# Editing a nanobody against the protease Prp

The target is the ribosomal processing cysteine protease Prp from Lactobacillales.

Target sequence: MIQVTVHKKNQRIVSFEMTGHANYSEHGSDIVCAGVSALAITTVNSIEKLAGYQPFVEVDEVEGGYLYMEVVEDLTKEQELTTQILLNSLLLGLEDIQSEYQDFLAVTVA

Starting nanobody, numbered sequentially along the chain: QVQLQESGGGLVQPGGSLRLSCAASGTDVSKNVMGWYRQAPGKERELVASIVRLGFERYAESVEGRFTISRDNVKNTLYLQMNSLKPEDTAMYYCRDFRDKSWGQGTQVTVSS

Co-folded model of the target and the binder:
């Protein structure tokens, strides 16, 4: 099961953390893992290209994958708006995947 | 160069407690994602606990409620407080800085009656 935690402060998404335990024998886990990874990577790249800054990102691929992204401080109003649109788009996409694949993805907003 | 030195392991009876320490140099434990892994004989290494830069903590289901990850930014040290230890917790425990792919020597925890 892939677990995603999205952290908010004052209605603002400040980070997301993804941990995945891929079970190669489970049907459907590969599709969910690919979809979640594509959304996460696209979101990080879109913040870089469209909001114009590099967010803090940590990746650890030792066991089952790990991705953590965190916004940075001192964003302009335009950077903040773009960042939050992209992060909320990510959350909506993850919630849609969870609704179809609830045995393979858990999304928590904290 | 990142260097991580684990300590605090030992032999303990079931129900006992241990506190592991990870002294870090070449990295700042407050500015990276840090974690503890463990590896039992014949098993793969597994993530036990992590703490992100903003202070959010995550735990493996098998240790939640019993283990607590923390850090001391002044001493540049990561901790794992292990309470209510079970024989299943017997493993080599490793500290990890997720930006650096290196592993330390680990510290052995053995829970046996």
């Amino acid at each position: 099961m892939i677990q995603v935690t999205v952290h908010k402060k004052n209605q603002r998404i400040v980070s997301f953390e993804m941990t995945g335990h891929a079970n190669y024998s489970e049907h459907g886990s590969d599709i969910v893992c690919a979809g979640v990874s594509a959304l996460a990577i696209t979101t990080v790249n879109s913040i870089e290209k469209l909001a114009g800054y590099q967010p803090f990102v940590e990746v650890d691929e030792v066991e089952g994958g790990y991705l953590y992204m965190e916004v940075v401080e001192d964003l302009t109003k335009e950077q903040e708006l773009t960042t939050q649109i992209l992060l909320n788009s990510l959350l909506l996409g993850l919630e849609d995947i969870q609704s179809e694949y609830q045995d393979f993805l858990a999304v928590t907003v904290a | 160069q990142v260097q991580l030195q684990e300590s605090g392991g030992g032999l303990v009876q079931p129900g006992g407690s241990l506190r592991l320490s990870c002294a870090a140099s070449g990295t700042d434990v407050s500015k990276n994602v840090m974690g503890w892994y463990r590896q039992a004989p014949g098993k793969e290494r597994e993530l036990v606990a992590s703490i992100v830069r903003l202070g959010f903590e995550r735990y493996a289901e098998s240790v939640e409620g019993r283990f607590t990850i923390s850090r001391d930014n002044v001493k540049n040290t990561l901790y794992l407080q292990m309470n209510s230890l079970k024989p299943e917790d017997t493993a080599m425990y490793y500290c990890r800085d997720f930006r650096d792919k290196s592993w330390g020597q680990g510290t052995q925890v053995t829970v046996s009656s």

All structures and changes in binding described here come from computation, with none measured in an experiment.

## CDR2 and CDR3 against the target's strands

Trial 1. The binder's Phe56, in CDR2, rests against the target's His7. How does Phe56→Glu compare with the starting design, the first baseline?

Result: It ranks worse, and the variant has no reliably predicted pose. A carboxylate could pair with a protonated histidine, but it probably cannot replace the broad, nonpolar face of the ring.

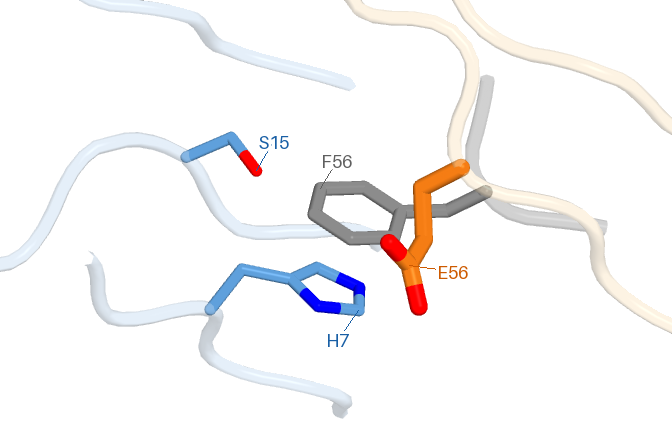
Phe56→Glu beside the target's His7 and Ser15, with the old side chain gray, the new one orange and target residues blue. Each close-up shows one of several predicted models, with close polar atoms joined by dashes; only those that persist from model to model count as bonds in the text.

Trial 2. In CDR3, Phe98 lies against the target's Asp60 and Tyr66. What does Phe98→Met do?

Result: Computed binding goes down, and the binder's placement becomes uncertain. Methionine is hydrophobic too, so the ring's flat, rigid shape may be what suits Tyr66.

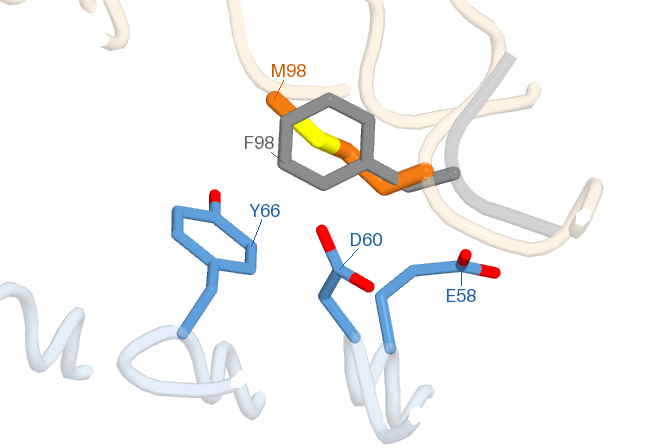
Phe98→Met with the target's Glu58, Asp60 and Tyr66.

Trial 3. The binder's Arg53, in CDR2, packs against the target's Phe56 and Glu70 and forms a salt bridge with the latter. The binder's own Phe56 touches His7, while its Asp97, in CDR3, has no lasting contact. How does Arg53→Tyr/Phe56→Asn/Asp97→Leu fare?

Result: The calculation disfavors it and settles on no clear pose. Losing the charge opposite Glu70 or the ring beside His7 could each matter, but the edits cannot be separated.

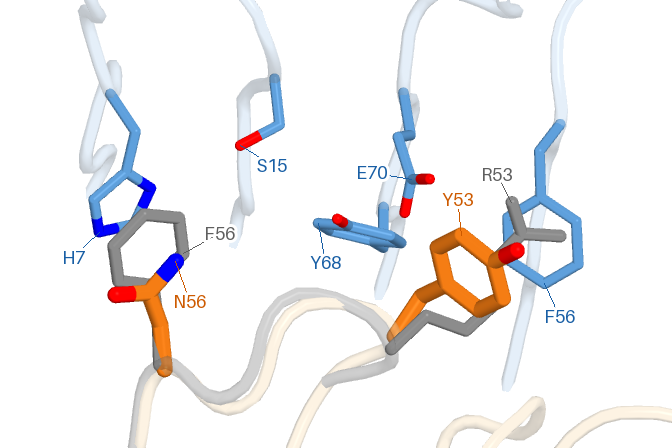
Arg53→Tyr/Phe56→Asn, laid onto the baseline's pose, near the target's His7, Phe56, Tyr68 and Glu70.

Trial 4. Along CDR2, Val52 touches the target's Tyr68, and Leu54 touches Val14 and Glu70. The binder's Arg58 hydrogen-bonds to Gln3, Thr5 and Thr19, lies along Glu17 and Thr19, and pairs with the charge of Glu17. What follows from Val52→Gly/Leu54→Thr/Arg58→Phe?

Result: The variant is predicted to bind worse, with no dependable pose. It removes nonpolar bulk and a polar network together, and either loss might contribute.

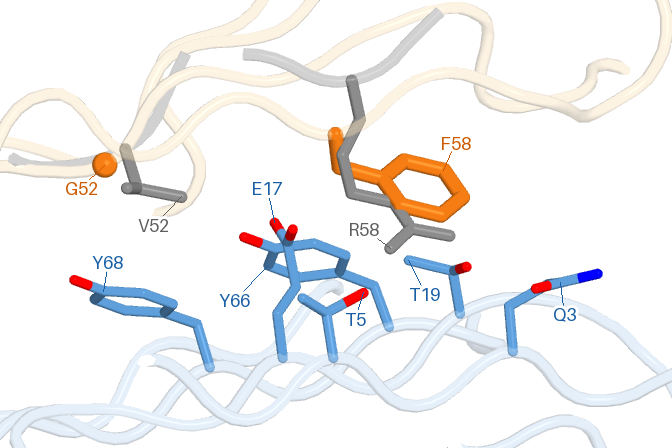
Val52→Gly/Arg58→Phe with the target's Gln3, Thr5, Glu17, Thr19 and Tyr68.

Trial 5. Leu54→Ile puts an isomer in place of the leucine that meets the target's Val14 and Glu70. How does it rank?

Result: It ranks worse, and its docking is uncertain. Size and hydrophobicity hardly change, which points to shape: isoleucine branches nearer the backbone and may fit this spot less well.

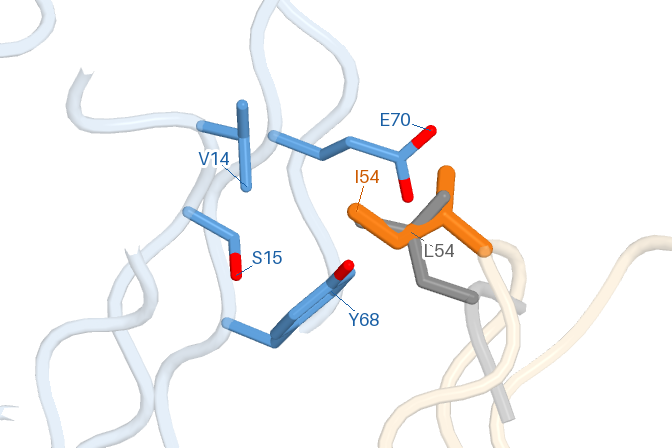
Leu54→Ile with the target's Val14, Ser15, Tyr68 and Glu70.

## Facing the target's His7 and Asp60

Trial 6. The binder's Arg96, in CDR3, forms a salt bridge with the target's Asp60. Nearby, Phe98 covers Asp60 and Tyr66, while the binder's Phe56 meets His7. What happens with Phe56→Leu/Arg96→Glu/Phe98→Met?

Result: Computed binding drops, and no convincing pose emerges. Phe98→Met is already disfavored alone. Glu96 would be expected to repel Asp60, though this trial does not isolate that effect.

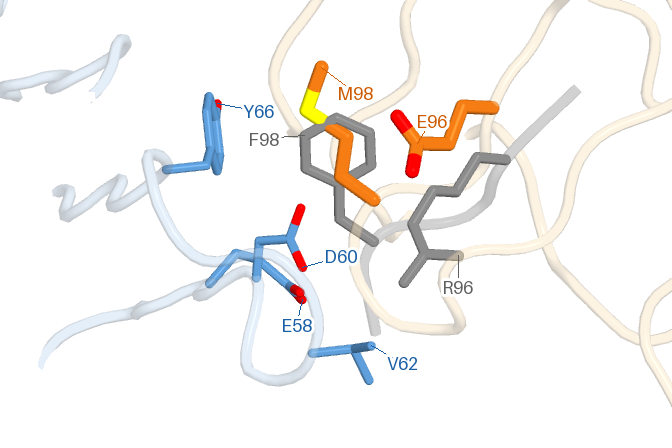
Arg96→Glu/Phe98→Met with the target's Glu58, Asp60, Val62 and Tyr66.

Trial 7. Phe56→Gln exchanges the binder's ring at the target's His7 for a neutral amide. What is the effect?

Result: The calculation disfavors the edit and cannot place the binder with confidence. Since glutamine is uncharged, the earlier result with glutamate is unlikely to reflect charge alone.

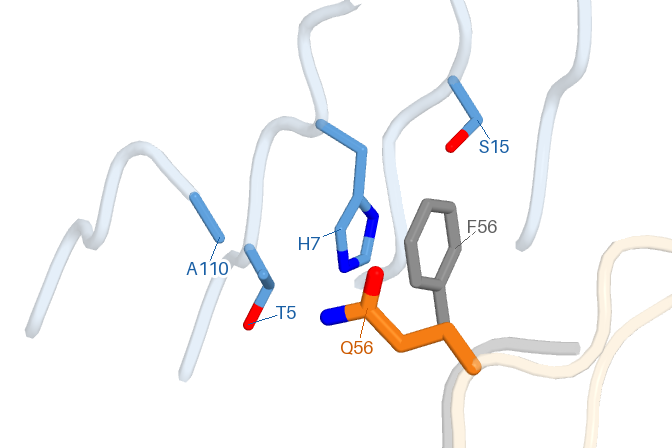
Phe56→Gln, laid onto the baseline's pose, near the target's Thr5, His7, Ser15 and Ala110.

Trial 8. Phe56→Ser offers the target's His7 a small hydroxyl side chain instead of the ring. How does it compare?

Result: Serine ranks worse, also without a well-defined pose. Acidic, amide and small polar replacements all trail phenylalanine, suggesting that packing against His7 matters more than hydrogen bonding to it.

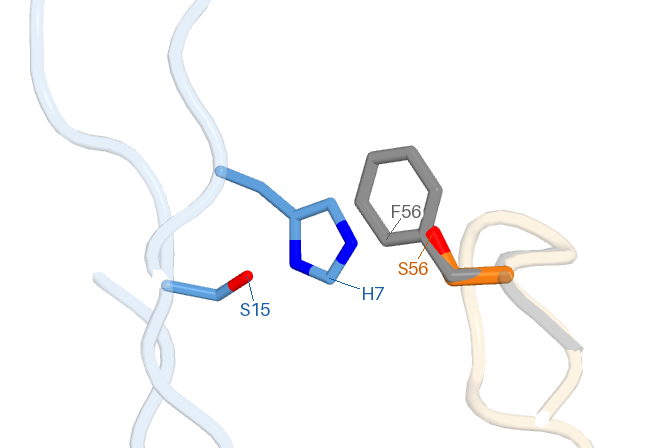
Phe56→Ser, laid onto the baseline's pose, near the target's His7 and Ser15.

Trial 9. Phe98→Pro changes the CDR3 residue that lies on the target's Asp60 and Tyr66. Which way does the prediction move?

Result: Computed binding goes down, and the pose is unresolved. Like methionine, proline lacks an aromatic face. It also constrains the backbone and may reshape the loop.

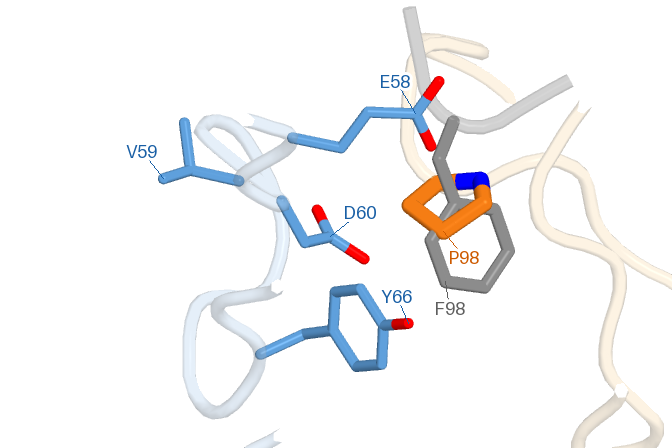
Phe98→Pro with the target's Glu58, Val59, Asp60 and Tyr66.

## Around the target's Glu58, Tyr66 and Val14

Trial 10. Arg99, in CDR3, packs against the target's Phe56 and Glu58, and engages Glu58 through a salt bridge and a backbone hydrogen bond. How does Arg99→His fare?

Result: It is predicted to bind better and becomes the baseline. His99 gives up the salt bridge and the contact with the target's Phe56, but keeps the backbone bond and packing at Glu58 and adds a side-chain hydrogen bond to it. A shorter, less flexible side chain may be cheaper to hold in place.

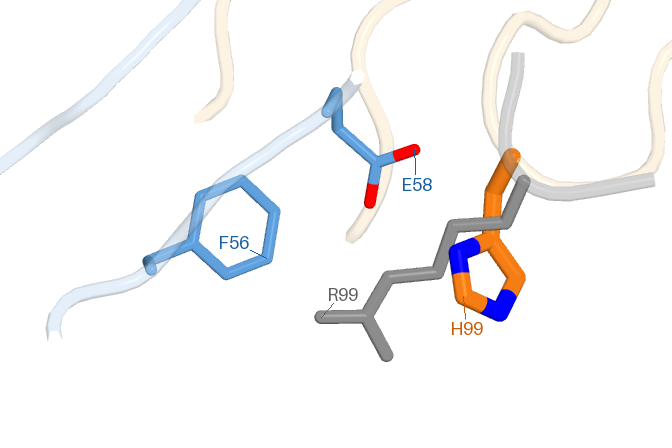
Arg99→His with the target's Phe56 and Glu58.

Trial 11. Leu54→Val shortens the CDR2 side chain that reaches the target's Val14 and Glu70. What does that do?

Result: The variant ranks worse than the His99 baseline, and its position on the target is unclear. Valine shares isoleucine's branching near the backbone and has less reach, so it may fill leucine's space poorly.

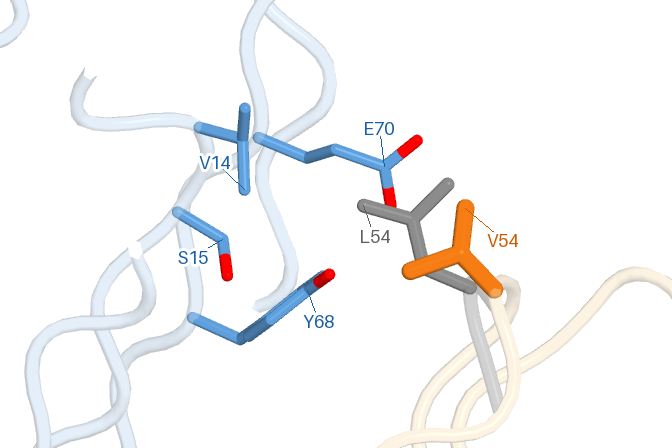
Leu54→Val with the target's Val14, Ser15, Tyr68 and Glu70.

Trial 12. In CDR1, Val33 sits against the target's Glu58, Tyr66 and Tyr68. What comes of Val33→Asn?

Result: Computed binding goes up sharply, and Asn33 joins His99 in the baseline. Asn33 no longer packs against Glu58, but stays on both tyrosines and hydrogen-bonds to Tyr66. An amide probably suits these partly polar rings because it can both pack and bond.

Other contacts shift as well. The binder's framework residues Tyr37 and Leu47 now touch Val62 and Thr19, respectively, and its Arg58 gains a salt bridge to Glu17, as seen in the starting design. Arg53 stops packing against Glu70, and Arg58 against Gln3.

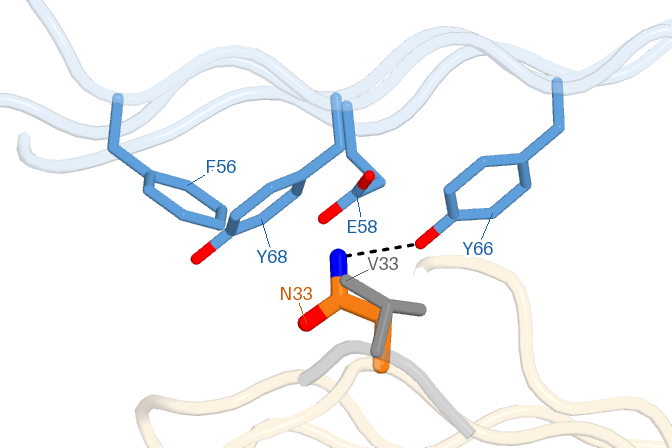
Val33→Asn with the target's Phe56, Glu58, Tyr66 and Tyr68.

Trial 13. The binder's Leu54 touches Val14 and Glu70, and its His99 bonds to and packs against Glu58. Its Arg58 now hydrogen-bonds to Thr19 and the backbone of Gln3 and Glu17, alongside its packing and salt bridge. How does Leu54→Lys/Arg58→Gly/His99→Asn rank?

Result: It ranks far worse, with no trustworthy pose. Lysine brings a charge next to nonpolar Val14, glycine strips away the side chain over Glu17 and Thr19, and asparagine alters the fit at Glu58. Their separate shares are unknown.

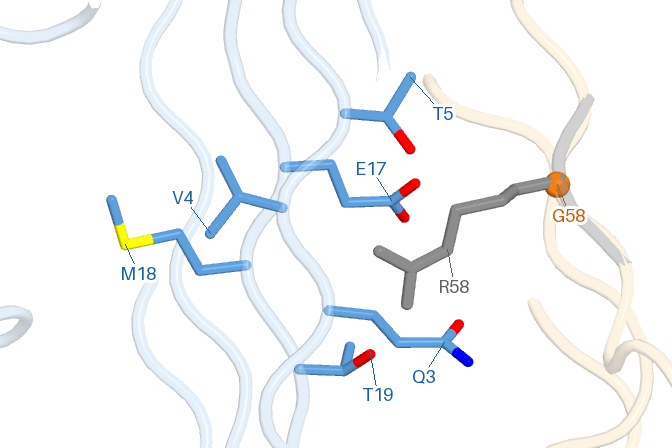
Arg58→Gly, laid onto the baseline's pose, near the target's Gln3, Thr5, Glu17 and Thr19.

Trial 14. Leu54→Phe places an aromatic ring where leucine meets the target's Val14 and Glu70. What is the outcome?

Result: The calculation strongly disfavors it. Phe54 still touches Val14 and Glu70 and also reaches Ser15, while the binder's His99 gains a backbone hydrogen bond to Glu58. These contacts do not explain the drop. Together with isoleucine and valine, the result hints at a site that is selective for leucine's shape.

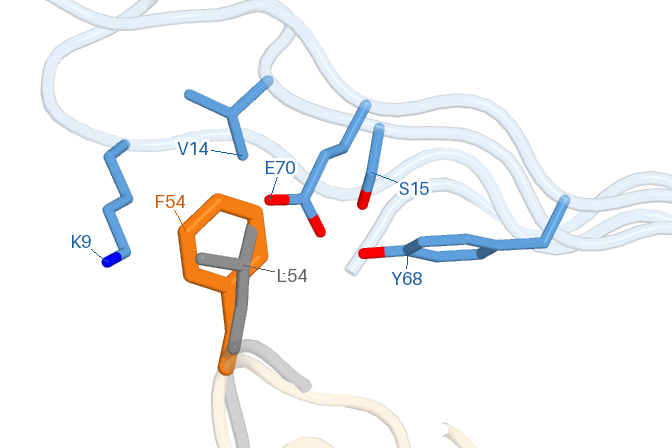
Leu54→Phe with the target's Lys9, Val14, Ser15, Tyr68 and Glu70.

## The target's Glu17 strand and the periphery

Trial 15. The binder's Val52 now touches Glu17 and Tyr68. Its Arg58 has the salt bridge to Glu17, hydrogen bonds to Gln3, Glu17 and Thr19, and packing along the latter pair. Asp100, in CDR3, has no persistent contact. What does Val52→Thr/Arg58→Met/Asp100→Thr do?

Result: This variant is predicted to bind better, and all three edits enter the baseline. Thr52 touches only Tyr68, and Thr100 makes no lasting contact. Met58 lies across Gln3, Glu17 and Thr19, and the neighboring binder residue Tyr59 gains a backbone hydrogen bond to Gln3.

Arginine's polar network is therefore dispensable in this setting. A long, flexible side chain may be enough, which would fit the earlier variants carrying phenylalanine or glycine here. Removing Asp100 might also ease repulsion from the acidic target, but no edit can be credited individually.

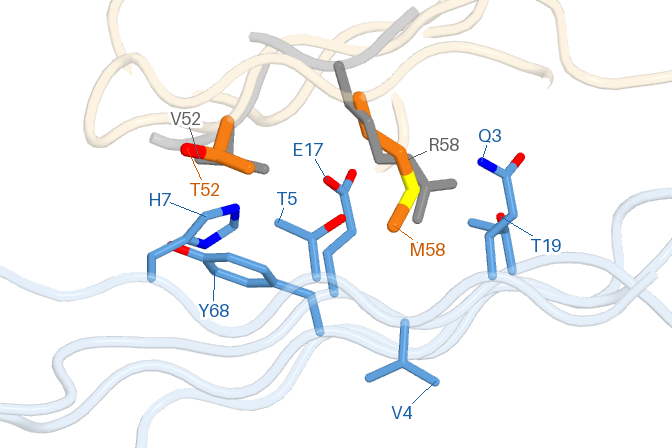
Val52→Thr/Arg58→Met with the target's Gln3, Thr5, Glu17, Thr19 and Tyr68.

Trial 16. Asp28, in CDR1, has no regular contact with the target. What is the effect of Asp28→Ile?

Result: Computed binding is essentially unchanged, and the baseline keeps Asp28. Ile28 also stays clear of the target, which probably explains why so large a chemical change matters so little.

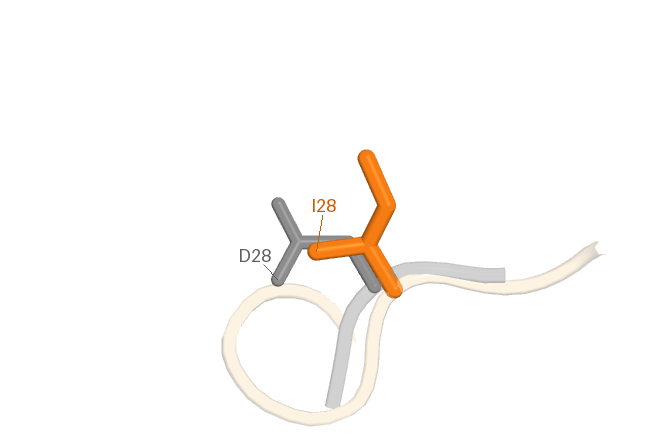
Asp28→Ile, with no target residue close enough to be drawn.

## The interface as a whole

The best design comes from trial 15 and carries Val33→Asn/Val52→Thr/Arg58→Met/Arg99→His/Asp100→Thr. It ranks far better than the start, and its interface is predicted with confidence.

Its sequence: QVQLQESGGGLVQPGGSLRLSCAASGTDVSKNNMGWYRQAPGKERELVASITRLGFEMYAESVEGRFTISRDNVKNTLYLQMNSLKPEDTAMYYCRDFHTKSWGQGTQVTVSS

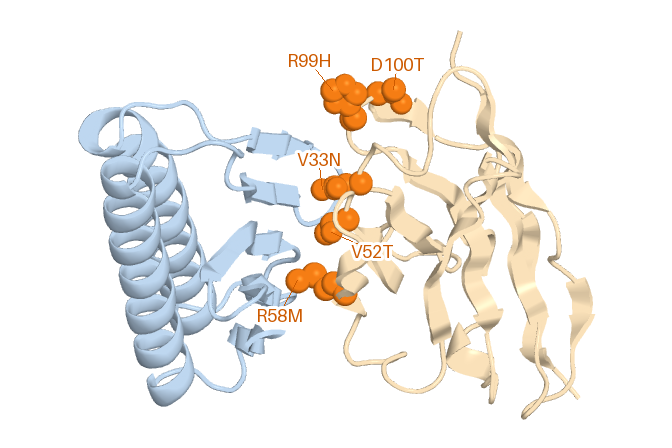
The whole final complex, with the target pale blue, the binder pale orange and side chains that differ from the start as orange spheres.

The predictions favor compact polar side chains that both pack and hydrogen-bond near the target's Glu58 and Tyr66. Asparagine at binder position 33, against Tyr66 and Tyr68, gives the clearest gain, and histidine at 99 suits Glu58.

They also favor keeping particular nonpolar shapes in the binder: Leu54 against Val14 and Glu70, Phe56 against His7, Lys9 and Val14, and Phe98 against Asp60 and Tyr66. Met58 across Gln3, Glu17 and Thr19 and Thr52 on Tyr68 are supported only as a set with Thr100.

The modelled complex retains salt bridges from the binder's Arg53 to Glu70 and Arg96 to Asp60, although neither is tested alone. At the edges, the binder's Ser50 hydrogen-bonds to Glu17, Lys101 to the backbone of Val59, and Tyr59 through its backbone to Gln3, while Tyr37 and Trp103 cover Val62.

On these predictions, the edits to avoid in the binder are polar replacements at 56, loss of the aromatic ring at 98, and substitutes for leucine at 54, even close hydrophobic relatives.